# Nanobody mutations at the surface of a plant cyclin

Target, a cyclin from fabids: MGDVAETPVLKLCSILERSILKNEKLLLSGGKYDPVTIFHGSKAPNMSVTQYMDRIFKYSNCSPSCFFIAHIYMERFFHKNGGYLTSFNAHRLLITSIMVAAKFLDDKYYSNAYFAKVGGVSTEEMNRMEIEFLFNLEFKLFVTTELFLKYCEKLDRTV

Starting nanobody: DVQLVESGGGLVQPGGSLRLSCAASGRTSSINAMGWFRQAPGKEREFIGAIYWSTDDKYYALSEKGRFTISRDNSKNTLYLQMNSLRPEDTAVYYCAASTSSDDTSRLTGYWGQGTLVTVSS

The predicted pose of the binder on its target:
């Protein structure tokens, strides 16, 4: 976790890991339904969310802002579509949302094939996930400075 | 600066078929993907499927049961939705959408058409 640990992105990793743990406890206790989506893998990956984020941070060359923007996009995605962040969908949602954020925020970024390699998915899967993510968000990709600052303030208040 | 115009909607009887068209104009060389959505009365907009422009790969929502087929005209910037075995619950406004990027920055921009109404009723 060396490279991620040197940035504010470490706190985001901690928040995501706690959210997954909480959600999986709720789903195991019954009474909640998690609809299967294109972002669900057939099994939970061996790599933790923090390890996966470190991999993306190392190899994507994305600015740290892309990671925080990607989290905002995932919150929008769940708000519209329902469901829960779990170990079964987090990896695919992370690589997809970070790639979309990089394409929107950065002047230069890697191809879908490159992001697919970083994310451990096929290029075909990466293309499908990009389309699904963008179209379900209805292209609401803009994040104002005000909204981003509110997000960061909320992030700082979270232990 | 991509414009999308849907056409082909209308009244159709249950069990019937309908083909929707979406003509793209303007800076169409920037199109990355195009797709179809629908919005039934009182419901949120629902993804149907999309086609990735560079590879012609087609992707359908997991809930899609094979009654709908997305295609495009290779010689035109026109997207199609073939709908078969239509049911009253398919009544909705159908929207075309495009994802575009500029060649220089590859920033994503989305465009929507005005929609075309499909009514399935006897």
């Amino acid at each position: 976790m060396g490279d991620v640990a040197e940035t504010p992105v470490l706190k985001l990793c901690s928040i995501l890991e706690r959210s997954i743990l909480k959600n999986e406890k709720l789903l195991l206790s019954g009474g909640k339904y998690d609809p299967v989506t294109i972002f669900h893998g057939s099994k939970a990956p061996n790599m933790s969310v923090t390890q996966y984020m470190d991999r993306i941070f190392k190899y994507s060359n994305c600015s740290p802002s892309c990671f925080f923007i990607a989290h905002i996009y995932m919150e929008r995605f769940f708000h519209k579509n329902g469901g829960y962040l779990t170990s079964f969908n987090a990896h695919r949602l992370l690589i997809t949302s970070i790639m979309v954020a990089a394409k929107f925020l950065d002047d230069k970024y890697y191809s879908n094939a490159y992001f697919a390699k970083v994310g451990g998915v096929s290029t075909e899967e990466m293309n499908r996930m990009e389309i699904e993510f963008l179209f379900n968000l209805e292209f609401k990709l803009f994040v104002t400075t005000e909204l981003f600052l509110k997000y960061c303030e909320k992030l700082d208040r979270t232990v | 600066d991509v414009q999308l115009v849907e056409s082909g909607g209308g009244l159709v009887q249950p069990g019937g078929s309908l083909r929707l068209s979406c003509a793209a104009s303007g800076r169409t060389s920037s199109i990355n993907a195009m797709g179809w959505f629908r919005q039934a009365p009182g419901k949120e907009r629902e993804f149907i499927g999309a086609i990735y422009w560079s590879t012609d790969d087609k992707y359908y929502a997991l809930s899609e049961k094979g009654r709908f087929t997305i295609s495009r005209d290779n010689s035109k910037n026109t997207l199609y939705l073939q709908m078969n075995s239509l049911r009253p619950e398919d009544t909705a406004v159908y929207y075309c959408a495009a994802s575009t990027s500029s060649d220089d920055t590859s920033r994503l921009t989305g465009y929507w058409g005005q929609g075309t109404l499909v009514t399935v009723s006897s």

The site centres on a target helix bearing hydrophobic Ile131, Leu134 and Phe135 beside acidic Glu130, followed by a loop with Glu138, Phe139 and Leu141. The nanobody meets it with both its CDR loops and its framework. Numbering is sequential along each chain, not by an antibody scheme.

All structures and outcomes here are computed predictions, not measurements.

## N32H+T105W

Does it help to put rings at binder Asn32 in CDR1 and Thr105 in CDR3, neither of which has a steady target contact?

The mutant ranks lower than the start. It cannot be placed reliably, so contacts explain neither mutation's effect.

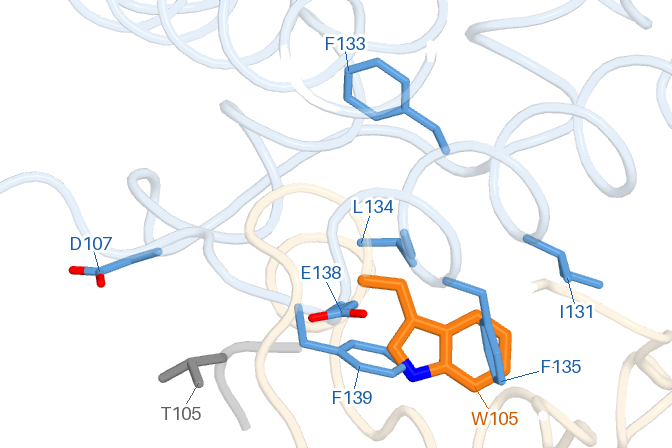
T105W is overlaid on the earlier pose near target Leu134 and Phe135, with the old side chain gray, the new orange and target residues blue. In every panel, a dashed line is a polar contact in that particular model; the discussion ignores those that don't recur across predictions.

## R107F+L108V

In CDR3, Arg107 grazes target Lys103 and Phe104, while Leu108 rests against target Lys103, Leu134 and Leu141. What if they become phenylalanine and valine?

The ranking is about level, and the start remains the working design. In a different pose, Phe107 meets target Phe139, and Val108 meets target Phe104 and Leu141, perhaps an even trade of hydrophobic contacts.

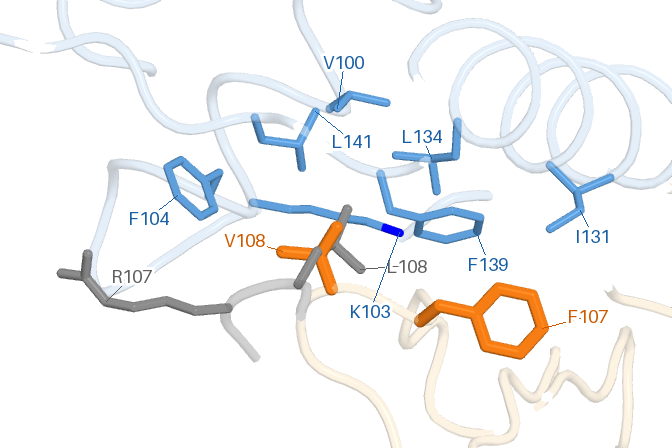
R107F+L108V appears with target Phe104, Phe139 and Leu141.

## Y52N

Can asparagine replace CDR2's Tyr52, which hydrogen-bonds to target Asn112 and Glu130 and lies against Asn127 and Ile131?

This mutant underperforms in silico and has no dependable pose. Asparagine is probably too short to span the same partners.

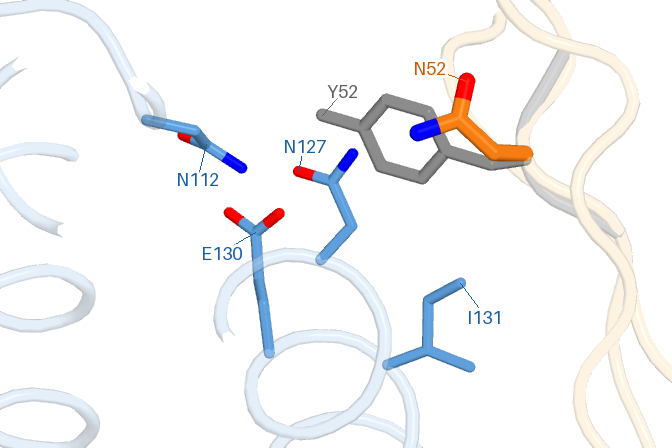
Y52N is overlaid near target Asn112, Glu130 and Ile131.

## G110W

What does tryptophan do in place of CDR3's Gly110, which just brushes target Phe139?

It scores below the working design, with its placement uncertain. The loop may need glycine's small size or flexibility.

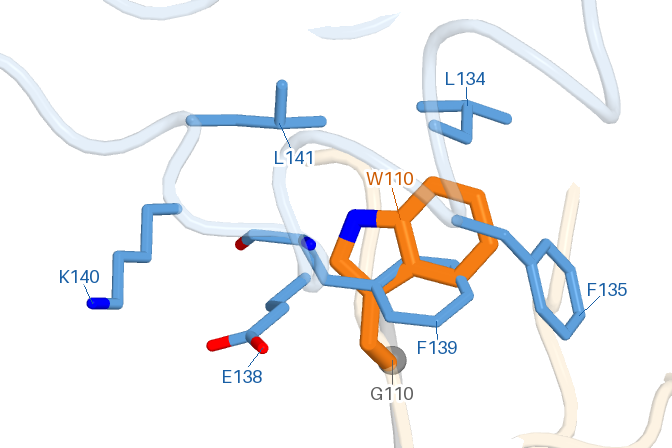
G110W is overlaid near target Phe139 and Leu141.

## A97Y

How does tyrosine fare at the base of CDR3, where Ala97 sits against target Phe135?

It ranks lower. No reliable pose emerges, so crowding by the larger ring is only a guess.

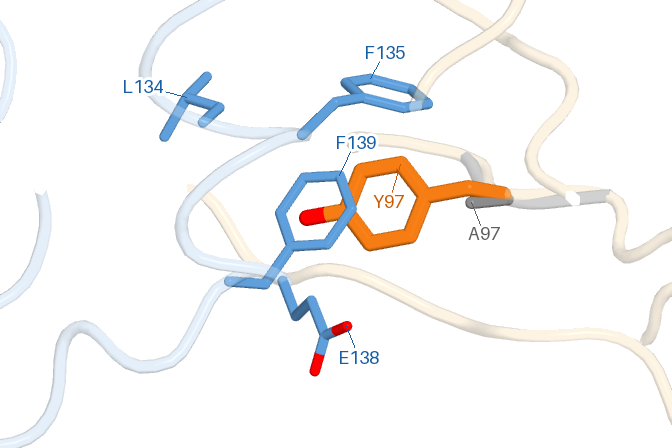
A97Y is overlaid near target Phe135 and Phe139.

## G35D+L108I

CDR1's Gly35 lightly touches target Phe135, and binder Leu108 contacts target Lys103, Leu134 and Leu141. What do aspartate and isoleucine bring?

The pair underperforms in silico, leaving the start in place. The pose is unresolved; a charge beside target Phe135 could be costly, but neither mutation is tested alone.

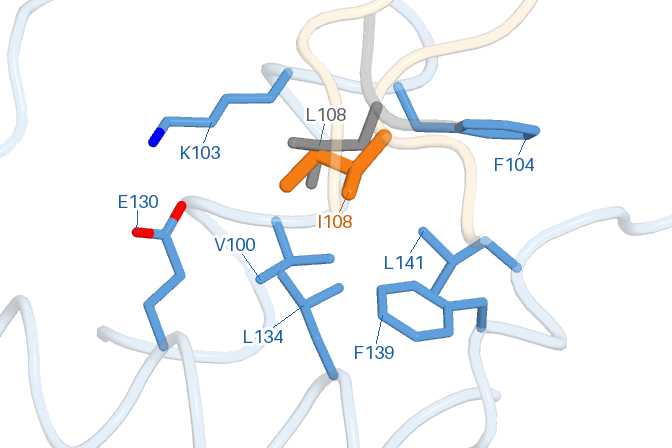
L108I is overlaid near target Lys103, Leu134 and Leu141.

## N32Y+R107Y

What if tyrosines replace both binder Asn32, with no steady partner, and Arg107, which skims target Lys103 and Phe104?

The mutant ranks far higher and becomes the working design. Tyr32 hydrogen-bonds to target Lys103 and Glu130 and leans on the latter, while Tyr107 has no steady contact. Binder Tyr52 gains a hydrogen bond to the backbone of target Asn127, and binder Tyr59 one to target Glu124. This polar network may explain the gain, though the two mutations are not separated.

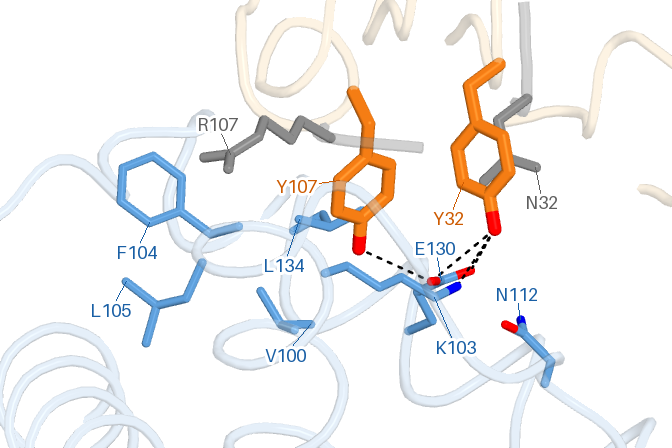
N32Y+R107Y appears with target Lys103, Phe104 and Glu130.

## L108N

Binder Leu108 now lies against target Leu134 and Leu141. What happens with polar asparagine there?

It scores above the working design and is carried forward. Asn108 only grazes target Phe104, but binder Tyr107 now nestles among target Val100, Lys103, Phe104, Leu134 and Leu141. Removing leucine plausibly frees this largely hydrophobic patch for the neighbouring ring.

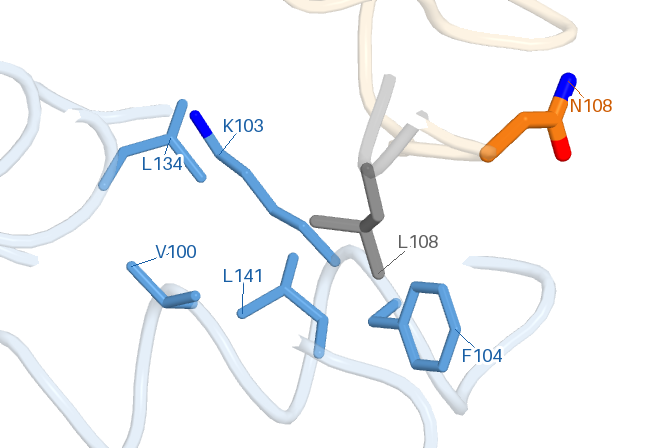
L108N appears with target Phe104, Leu134 and Leu141.

## Y59H

CDR2's Tyr59 hydrogen-bonds to target Glu124 and lies along Asn127, Arg128 and Ile131. Can histidine stand in?

The two rank about equally, and tyrosine stays. His59 contacts target Ile131 and hydrogen-bonds to Glu132, apparently exchanging one acidic partner for another.

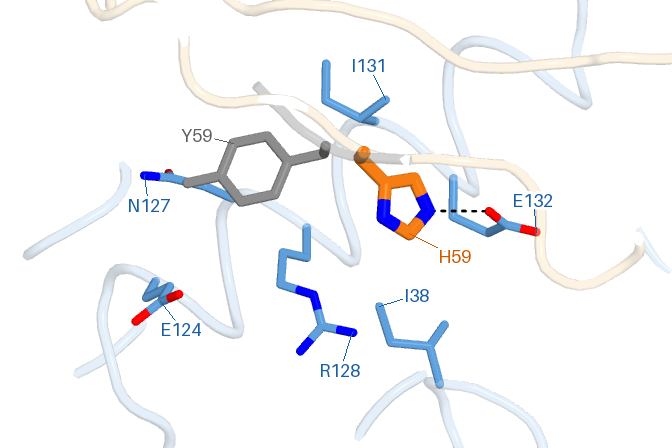
Y59H appears with target Glu124, Ile131 and Glu132.

## Y52R

Binder Tyr52 covers target Asn127 and Ile131, hydrogen-bonding to Glu130 and the Asn127 backbone. Does arginine suit this spot beside an acid?

The mutant scores far below the working design. Arg52 bonds to target Asn127 and touches Ile131, but makes no salt bridge with Glu130. Binder Phe47 also loses target Ile131, and binder Tyr59 loses target Glu124. As with Y52N, the likely loss is a rigid ring that positions a hydroxyl.

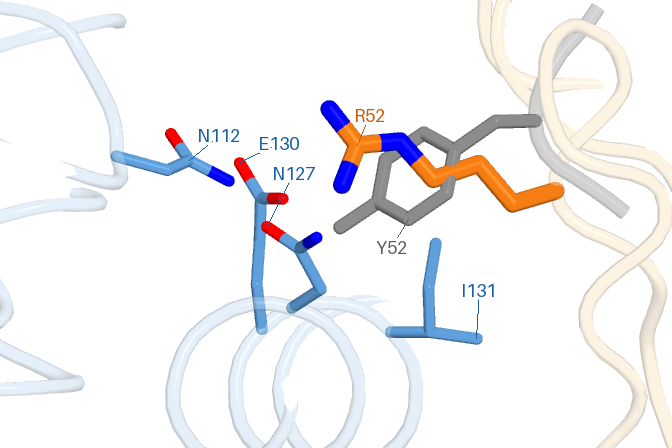
Y52R appears with target Asn127, Glu130 and Ile131.

## Y59F+D103N

What follows when binder Tyr59, bonded to target Glu124, loses its hydroxyl, and CDR3's Asp103, brushing target Tyr109, loses its charge?

The pair ranks far lower. The pose shifts: Phe59 meets target Ile131, Glu132 and Phe135, and Asn103 grazes target Lys103. Binder Tyr32 loses its hydrogen bonds, and binder Arg45 nears the like-charged target Lys140. That rearrangement probably drives the drop, and either mutation could cause it.

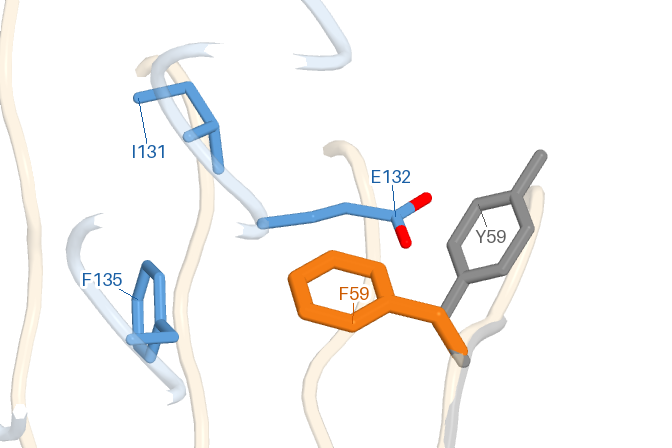
Y59F is shown in the new pose with target Ile131, Glu132 and Phe135.

## Y107I

Binder Tyr107 fills the patch around target Phe104 and Leu134, hydrogen-bonds to Glu130 and pairs backbones with Lys103. Is isoleucine enough here?

It underperforms in silico. Ile107 touches target Phe142 instead, suggesting that hydrophobicity alone cannot replace tyrosine's reach and hydroxyl.

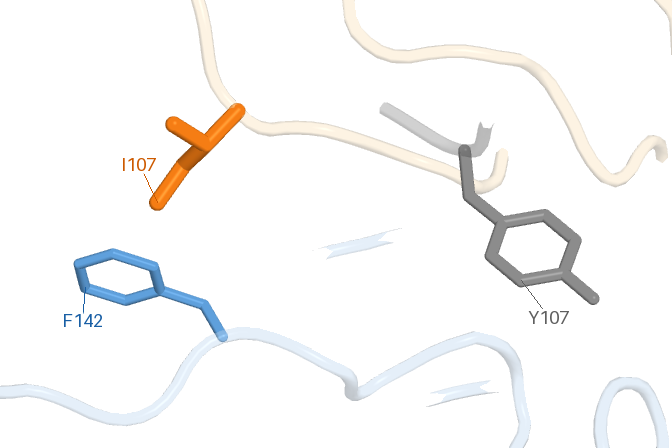
Y107I is shown in the new pose with target Phe142.

## Y32N+T105G

Binder Tyr32 bonds to target Lys103 and Glu130, while binder Thr105 scarcely reaches that lysine. How do asparagine and glycine compare?

They score far below the working design. In a shifted pose, Asn32 rests on target Ile131, and Gly105 makes a backbone hydrogen bond to target Tyr109. Binder Tyr52 and Tyr59 lose their bonds to the target's glutamates. A shorter side chain, a looser loop or both may be responsible.

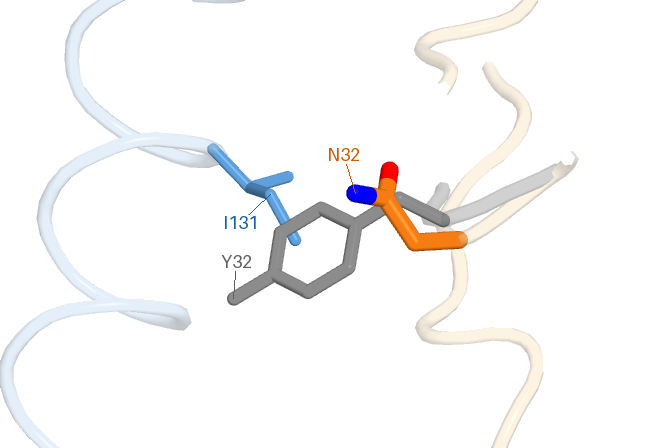
Y32N is shown in the new pose with target Ile131.

## Y32F

What if binder Tyr32 keeps its ring but gives up the hydroxyl facing target Lys103 and Glu130?

The mutant ranks lower. Phe32 lies against target Leu134 without those hydrogen bonds. Binder Tyr52 gains a bond to target Asn112, but binder Tyr59 loses target Glu124. This single change points to the hydroxyl as useful in itself.

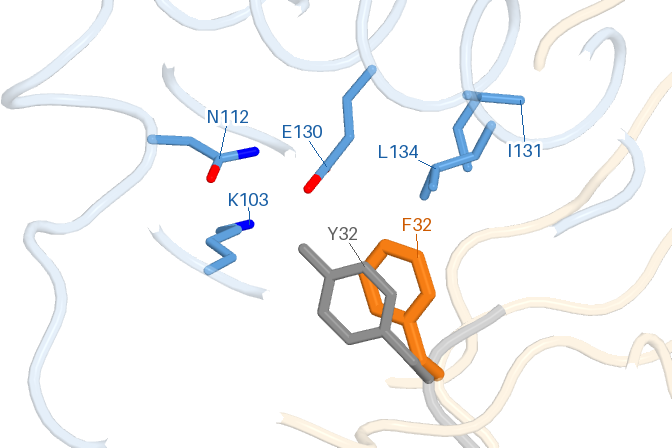
Y32F appears with target Lys103, Glu130 and Leu134.

## A98Y+Y107V

In CDR3, Ala98 skims target Phe139, and Tyr107 occupies the patch around target Phe104. What comes of enlarging the first and shrinking the second?

The mutant underperforms by a wide margin in silico and cannot be placed reliably. Losing the ring at 107 may hurt, as with Y107I, but so may bulk at 98.

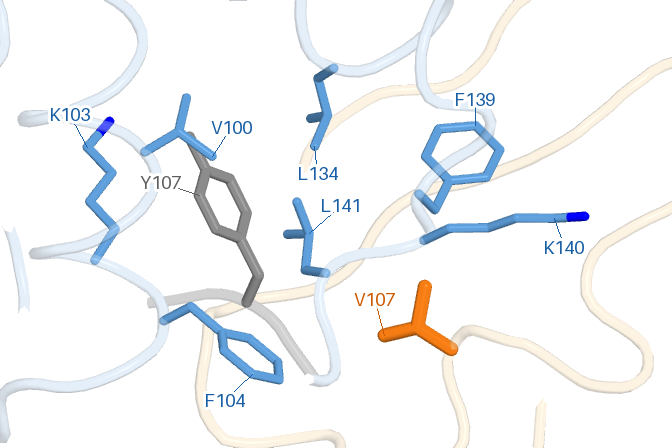
Y107V is overlaid near target Val100, Phe104 and Leu134.

## Y32E+S99A

Binder Tyr32 links target Lys103 and Glu130, and CDR3's Ser99 touches target Phe139. Can glutamate and alanine take over?

Together they rank far lower. The pose moves, with Glu32 only brushing target Ile131 and Ala99 against target Phe135 and Phe139. Binder Tyr52 and Tyr59 again lose their glutamate bonds. Repulsion from target Glu130 may compound the loss of tyrosine, though S99A's share is unknown.

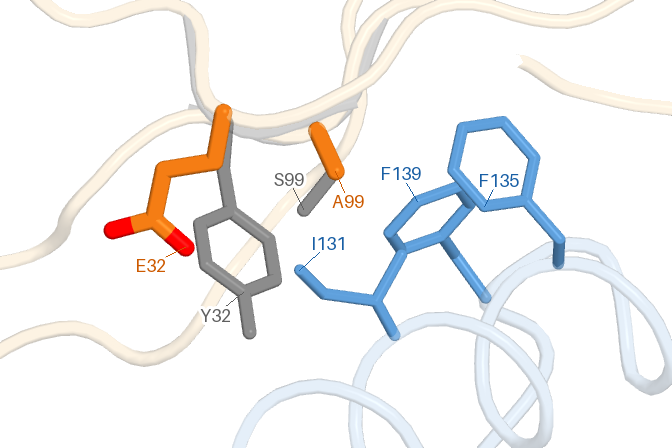
Y32E+S99A is shown in the new pose with target Ile131, Phe135 and Phe139.

## S99A+Y107R

What if binder Ser99, against target Phe139, becomes alanine while Tyr107, seated by target Phe104 and Leu134, returns to arginine?

The pair scores far below the working design, with no trustworthy pose. A charged side chain probably suits the hydrophobic patch poorly, but its effect is not isolated.

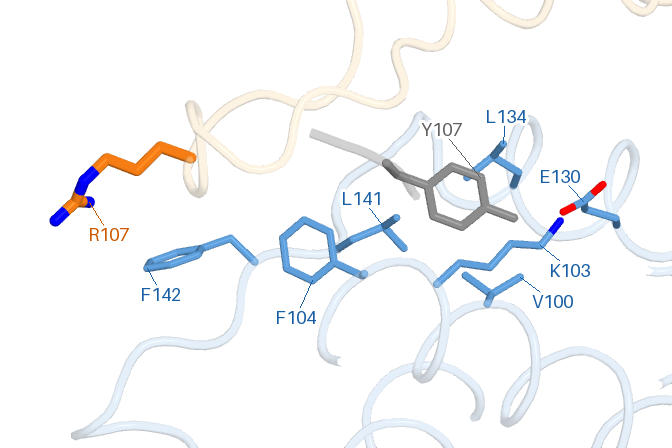
Y107R is overlaid near target Lys103, Phe104 and Leu134.

## N32Y+R107Y+L108N

Which design comes out best overall? This triple mutant ranks far higher than the start, and its interface is predicted with confidence.

Its sequence: DVQLVESGGGLVQPGGSLRLSCAASGRTSSIYAMGWFRQAPGKEREFIGAIYWSTDDKYYALSEKGRFTISRDNSKNTLYLQMNSLRPEDTAVYYCAASTSSDDTSYNTGYWGQGTLVTVSS

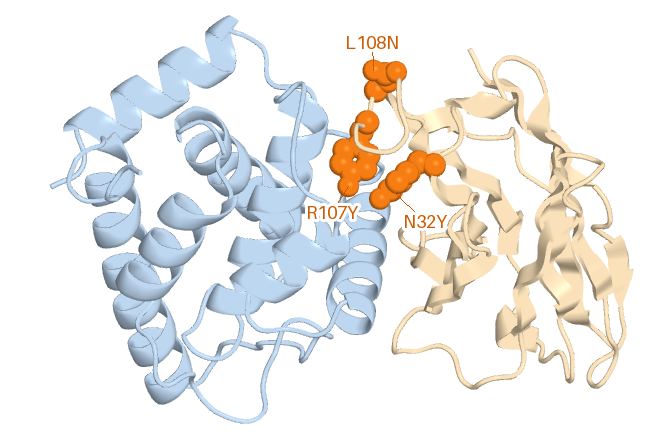
The whole complex shows the target in pale blue, the binder in pale orange and the side chains changed from the start as orange spheres.

What does this target want from a binder?

The predictions favor tyrosines at binder positions 32, 52 and 107, each combining ring packing with a hydrogen bond to target Glu130. Tyr32 also bonds to target Lys103, Tyr52 covers target Asn127 and Ile131, and Tyr107 fills the hydrophobic patch when its neighbour at 108 is asparagine rather than leucine. Position 59 accepts tyrosine or histidine, both rings that can hydrogen-bond to a glutamate.

Around these, binder Ala33, Phe37, Phe47 and Ala50 surround target Phe135; binder Ala97, Ser99 and Trp112 meet target Phe139; and binder Arg45 forms a salt bridge with target Glu138. The predictions disfavor replacing the three central tyrosines, especially with charged residues, and, at least in the starting design, adding bulky rings at 97 or 110.